The site on BamE, an outer membrane protein assembly factor from an unclassified Luteibacter, poses a problem of mixed chemistry. Small and aromatic hydrophobic residues sit among glutamates, lysines and exposed backbone, so a binder must cover nonpolar surface while satisfying the polar groups around it. The structures and binding outcomes described here were all predicted by computation, not measured.

Target sequence: MSKLDTVSGTEVTQEKLKSFQKGKTTRQEVIAALGHPPQKSEVLGNEVWTYPFTRITAMPTSPNVSESTVFEFDKKGVLLKAYKTGGTPGKSGNPMLDAAGM

Starting nanobody: QVQLQESGGGLVQAGGSLRLSCKASGITSRINAMTWYRQAPGKERELVALIIGGLIFNTVDSVKGRFTISRDNVQNTVYLEMNNLKPEDTAVYYCNARLEDDYENYWGQGTQVTVSS

Co-folded model of the target and the binder:
Amino acid sequence: MSKLDTVSGTEVTQEKLKSFQKGKTTRQEVIAALGHPPQKSEVLGNEVWTYPFTRITAMPTSPNVSESTVFEFDKKGVLLKAYKTGGTPGKSGNPMLDAAGM
Amino acid sequence: QVQLQESGGGLVQAGGSLRLSCKASGITSRINAMTWYRQAPGKERELVALIIGGLIFNTVDSVKGRFTISRDNVQNTVYLEMNNLKPEDTAVYYCNARLEDDYENYWGQGTQVTVSS
Repeated sequence: MSKLDTVSGTEVTQEKLKSFQKGKTTRQEVIAALGHPPQKSEVLGNEVWTYPFTRITAMPTSPNVSESTVFEFDKKGVLLKAYKTGGTPGKSGNPMLDAAGM
Repeated sequence: QVQLQESGGGLVQAGGSLRLSCKASGITSRINAMTWYRQAPGKERELVALIIGGLIFNTVDSVKGRFTISRDNVQNTVYLEMNNLKPEDTAVYYCNARLEDDYENYWGQGTQVTVSS
């Protein structure tokens, strides 16, 4: 990561994502680990948290990054799913995918 | 059998410091998570600090800047450094561990921390 890059949001590397255990990790643990999610929603009573991340690279040889990390919890607050949406909210670093939208 | 032993608790005056230790033994695979919880009388157990995946070291907002979590991989020991202690930090502190290929939660017996005003 270049010091001249512009970053915003929460970067969750694949190594960090794999550290969260489906069926065991709790909402409290995710908050302690990553902070409060900037985006929350609910699907069929299950809470869904989204952590967007953007890096605008200073060097033209490095691609920009736009991705989100999504956590879904059951009604007891236990992790059901954890995954990346590579540019689904708008930016993937691939102009074709970005043009298609979410 | 995975066993966790907490130590380092005790009685301390407000503003003082303690270092809690959690030594893990019987480890058969890599530890995925080591977490400190505390429980005060009449309250629910609450998360205080954690280490996940050996990559994420953090504390909850209520103790940020006062508590620090760290580890010693050679001794399989996790530490909670507690500074500027307040009476509201009085609780039994519990260590919890989960292994990467074993989803069981292992708990220690707890260590009492009492902060007098």

Numbering runs sequentially along each chain, without an antibody scheme. Each design was made from, and compared with, the best so far, called the template. Mutations were always in the binder.

The first design was N32->L + R98->S. In CDR1, N32 had hydrogen-bonded to the backbone of target S19 and touched Q21. In CDR3, R98 had hydrogen-bonded to target Q21, leaned on K24 and formed a salt bridge with E29. Predicted affinity was far lower, and no reliable pose emerged. Leucine cannot make the side-chain hydrogen bond and serine cannot replace the salt bridge, so either loss could have been responsible.

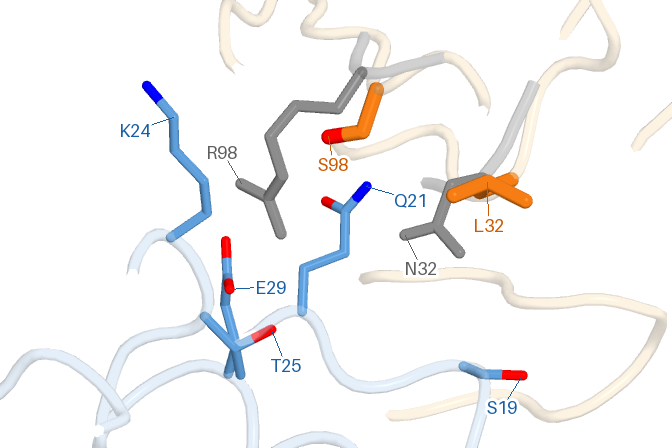
R98->S and N32->L laid onto the template pose, with old side chains gray, new ones orange and target S19, Q21, K24, T25 and E29 blue. The close-ups each come from a single predicted structure, whose polar contacts are dashed; the text counts only contacts that most of the models share.

L50->P + G53->Y altered CDR2, where L50 had rested against target E29, A32 and A33, and G53 had grazed S19. The pair was predicted to weaken binding severely, leaving the complex undefined. Proline may have distorted the backbone, or tyrosine may have lacked room.

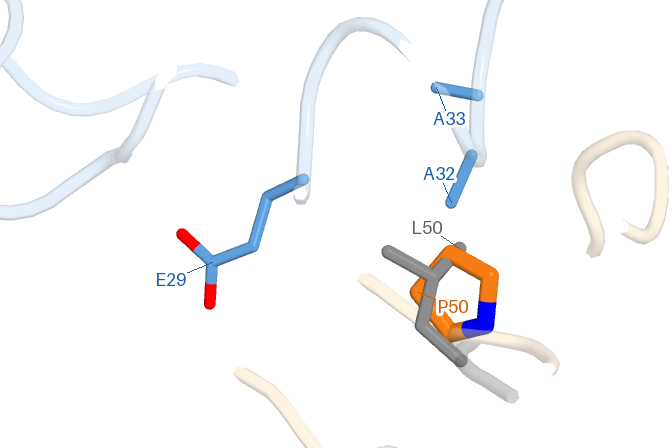
L50->P with target E29, A32 and A33.

L50->I + Y103->R changed that same leucine and a CDR3 tyrosine that had touched target Q21 and K24, with a backbone hydrogen bond to the latter. The modelled interface improved, and this became the template. I50 kept the leucine's partners, while R103 touched only K24. Binder N58 gained packing against target A33, and binder E100 a backbone hydrogen bond to Q21. The loops may have settled more closely, though neither mutation could be credited alone.

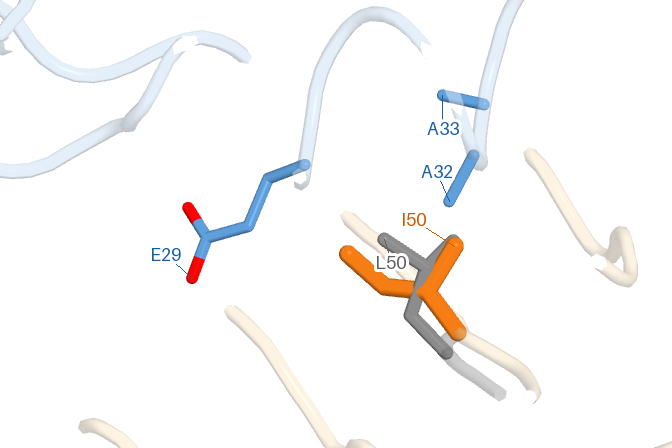
L50->I with target E29, A32 and A33.

N32->H + G53->Y replaced the asparagine bonded to target S19 and the glycine beside that serine. This was predicted to diminish binding greatly, and the nanobody found no convincing placement. Histidine can donate a hydrogen bond, but perhaps not with the same geometry, and crowding by tyrosine was again possible.

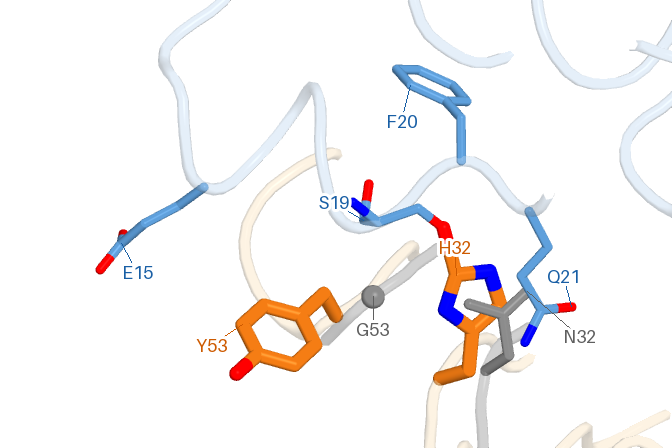
N32->H and G53->Y with target E15, S19, F20 and Q21.

E104->D shortened a CDR3 residue with no persistent target contact. It was predicted to be harmless but no help, and was not kept. Aspartate also stayed clear of the target and preserved the charge, which probably explained the indifference.

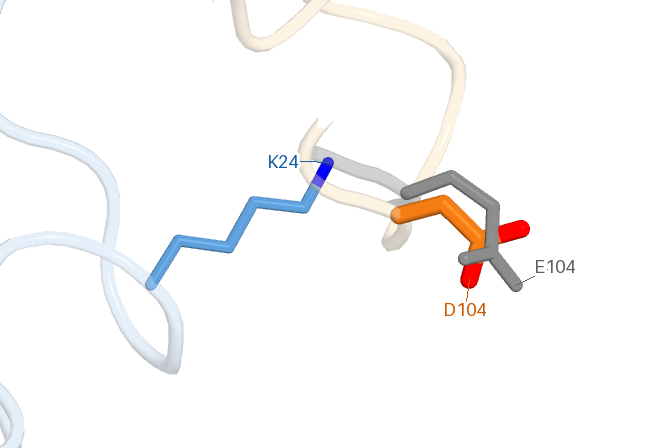
E104->D with target K24.

I52->Y + G53->Q changed an isoleucine lying against target S19 and F20, along with the neighbouring glycine. The modelled interface deteriorated badly, with no dependable pose. Both replacements added bulk, which this stretch of CDR2 may have been unable to accommodate.

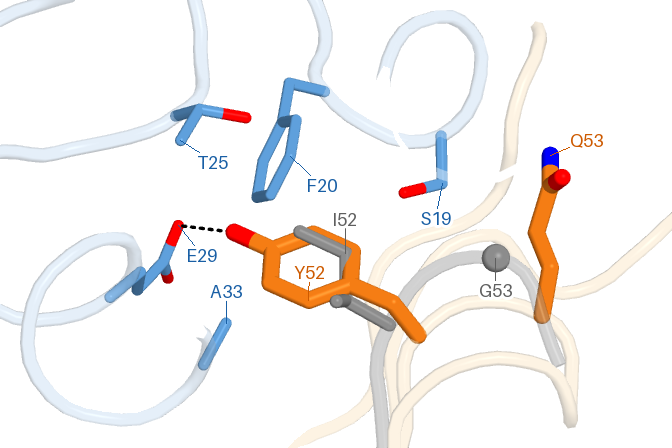
I52->Y and G53->Q with target S19, F20, T25, E29 and A33.

N32->L + L99->F involved the asparagine at target S19 and Q21 and a CDR3 leucine that had only brushed Q21. Predicted affinity fell sharply, and the binding mode became uncertain. The missing hydrogen bond to S19 was a plausible cause, although the phenylalanine could have contributed.

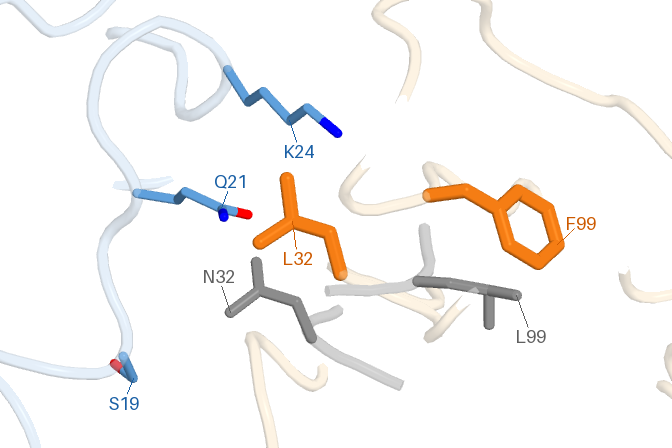
N32->L and L99->F with target S19, Q21 and K24.

I50->L + I52->L swapped isomers at the positions covering target E29, A32 and A33, and S19 and F20, respectively. Predicted binding was essentially unchanged, so the template stayed. Both leucines retained those partners, though binder N58 lost its packing against A33. These surfaces apparently accepted either aliphatic shape.

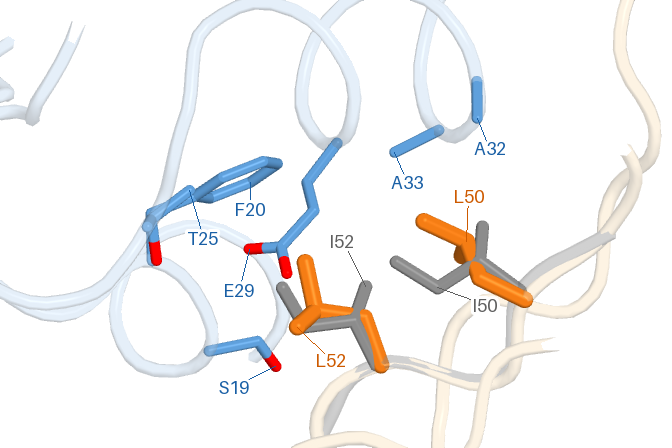
I50->L and I52->L with target S19, F20, T25, E29, A32 and A33.

L55->Y replaced a CDR2 leucine nestled against target E15 and K16. On its own, it was predicted to be very harmful. Tyrosine still touched E15 but no longer K16. A compact aliphatic group may have suited the carbon stems of these charged residues better than a ring, though the contacts hardly accounted for so large a drop.

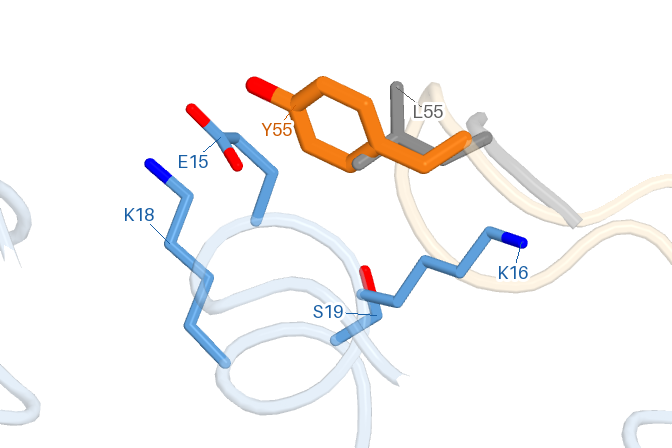
L55->Y with target E15, K16, K18 and S19.

In I56->M + R98->H, the isoleucine had sat against target K16, F20 and A33, and the arginine had touched K24 and paired with E29. Predicted affinity was much lower, without a trustworthy pose. Histidine, shorter and mostly neutral, was unlikely to preserve the salt bridge, and flexible methionine may also have fitted poorly.

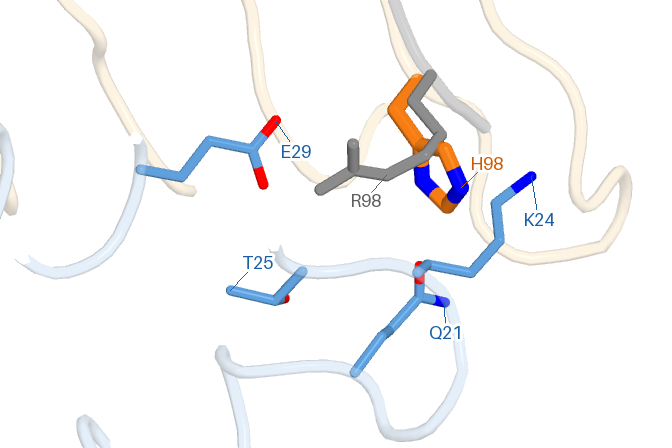
R98->H laid onto the template pose, with target Q21, K24, T25 and E29.

I56->S changed only the residue covering target K16, F20 and A33. It was predicted to weaken binding drastically, and no clear complex formed in the model. A small polar side chain presumably left this hydrophobic patch unfilled.

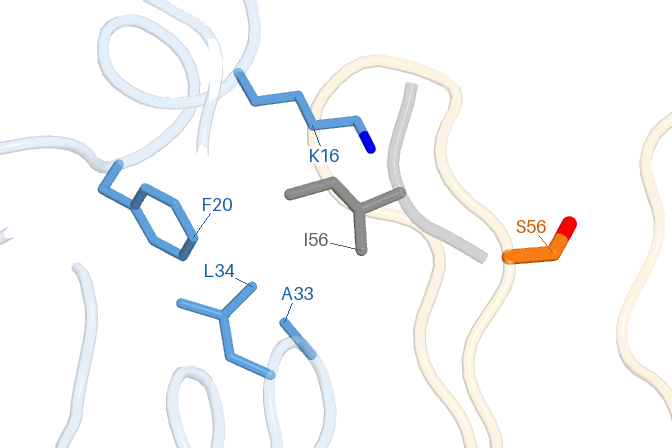
I56->S laid onto the template pose, with target K16, F20, A33 and L34.

N58->Y replaced a CDR2 asparagine that had hydrogen-bonded to the backbone of target A32 and A33 and rested on A33. The modelled interface deteriorated severely, losing any well-defined orientation. The short amide probably suited the exposed backbone of this helix, where tyrosine was too large to bond in the same way.

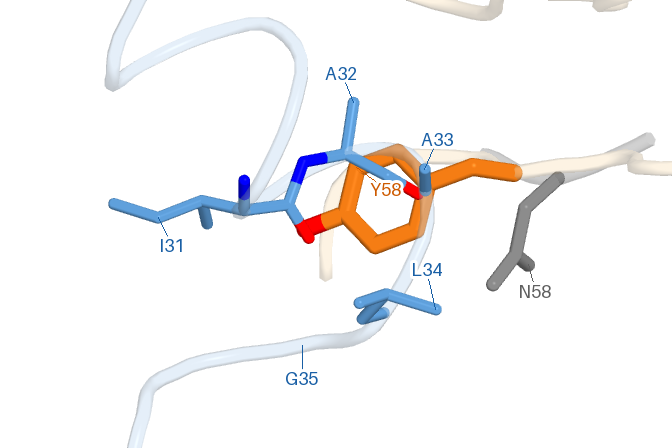
N58->Y laid onto the template pose, with target I31, A32, A33, L34 and G35.

N105->H altered a CDR3 residue that had made no lasting contact with the target. It was predicted to boost binding and was carried forward. The histidine only skimmed target E29, while binder L55 lost its contact with K16 and binder N58 its hydrogen bond to A32. These contacts did not explain the gain.

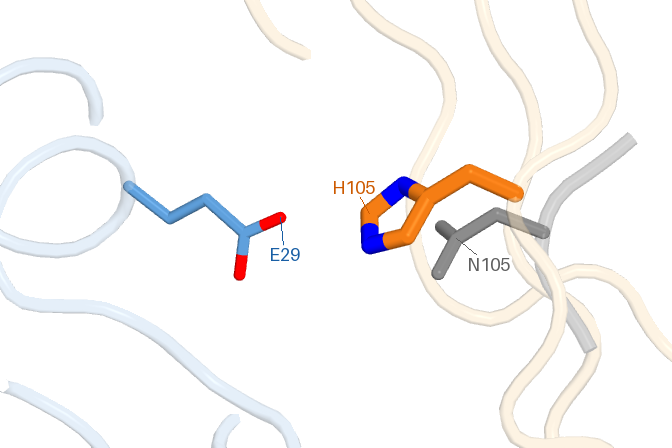
N105->H with target E29.

N32->L + R98->D changed the asparagine bonded to target S19 and the arginine engaging Q21, K24 and E29. The combination was predicted to be highly harmful, and gave no credible pose. Besides removing polar bonds, it put a negative charge near E29, where repulsion was likely.

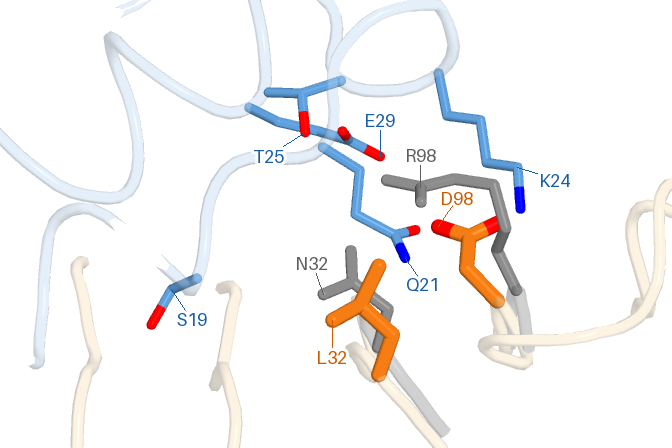
R98->D and N32->L laid onto the template pose, with target S19, Q21, K24, T25 and E29.

I50->H + R103->Q replaced the isoleucine on target E29, A32 and A33 and an arginine that by then only grazed K24. Predicted affinity dropped steeply, and the placement was unresolved. A polar ring against the alanines seemed the likelier culprit, but the glutamine was not tested separately.

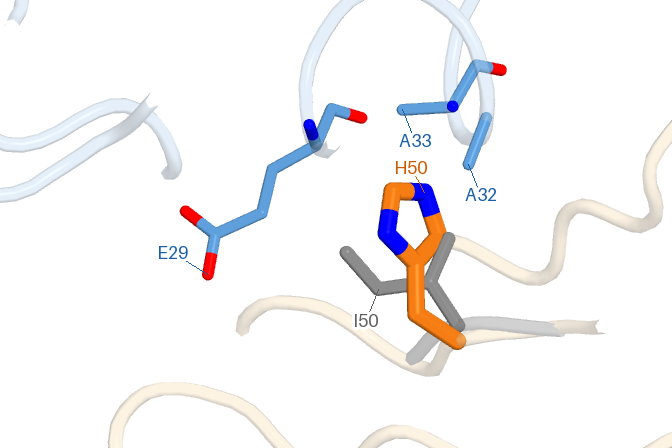
I50->H laid onto the template pose, with target E29, A32 and A33.

I52->L + D102->A changed the isoleucine against target S19 and F20 and a CDR3 aspartate in slight contact with K24. Together they were predicted to strengthen binding, giving a new template. Both positions kept the same partners, so the reason was not evident. I52->L had earlier been part of a neutral pair, but in a different background, which left the credit undivided.

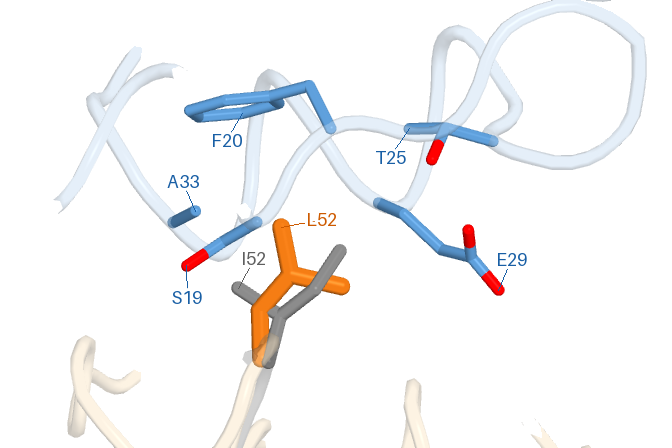
I52->L with target S19, F20, T25, E29 and A33.

L55->R + E100->K replaced the leucine on target E15 and a glutamate whose backbone had hydrogen-bonded to Q21 and K24. This was predicted to diminish binding greatly, and no pose was convincing. Arginine might have paired with E15, but the added positive charges lay near target K16 and K24 and may have been repelled.

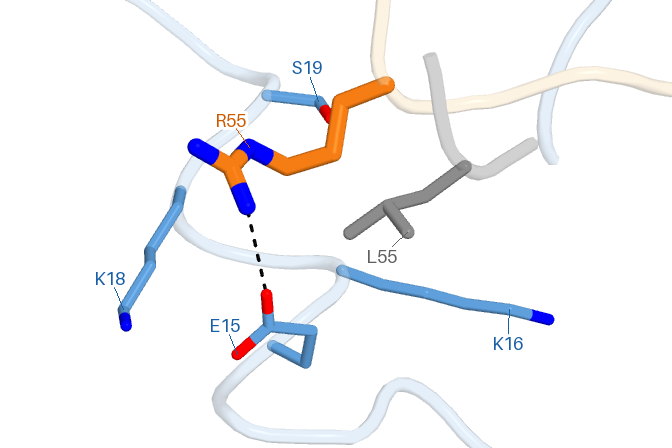
L55->R with target E15, K16, K18 and S19.

The best design overall carried L50->I + I52->L + D102->A + Y103->R + N105->H. Its predicted affinity was far higher than that of the starting nanobody, and its interface was modelled with confidence.

Final sequence: QVQLQESGGGLVQAGGSLRLSCKASGITSRINAMTWYRQAPGKERELVAIILGGLIFNTVDSVKGRFTISRDNVQNTVYLEMNNLKPEDTAVYYCNARLEDAREHYWGQGTQVTVSS

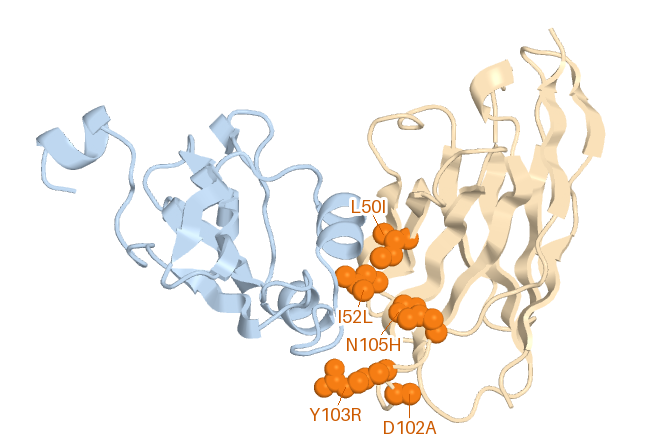
The whole final complex, with the target pale blue, the binder pale orange and side chains that differ from the start as orange spheres.

For this target, the predictions favored an aliphatic CDR2 surface bordered by polar bonds. That meant isoleucine or leucine at binder positions 50 and 52, over target A32, A33 and F20, with I56 against K16, F20 and A33, and L55 against E15. Framework L47 and V60, never varied, also covered A32. Around this core, the best model used the short amides of N32 and N58 to bond to the backbone of target S19 and A33, and R98 to bond to Q21 and pair with E29. Binder E100 and R103 engaged the target loop from Q21 to K24, and H105 was favored for unclear reasons.

The predictions argued most directly against tyrosine at binder position 55 or 58 and serine at 56. They also disfavored every design that replaced N32, G53 or R98, put proline or histidine at 50 or tyrosine at 52, or added positive charge at 55 and 100, although those mutations were only seen in pairs.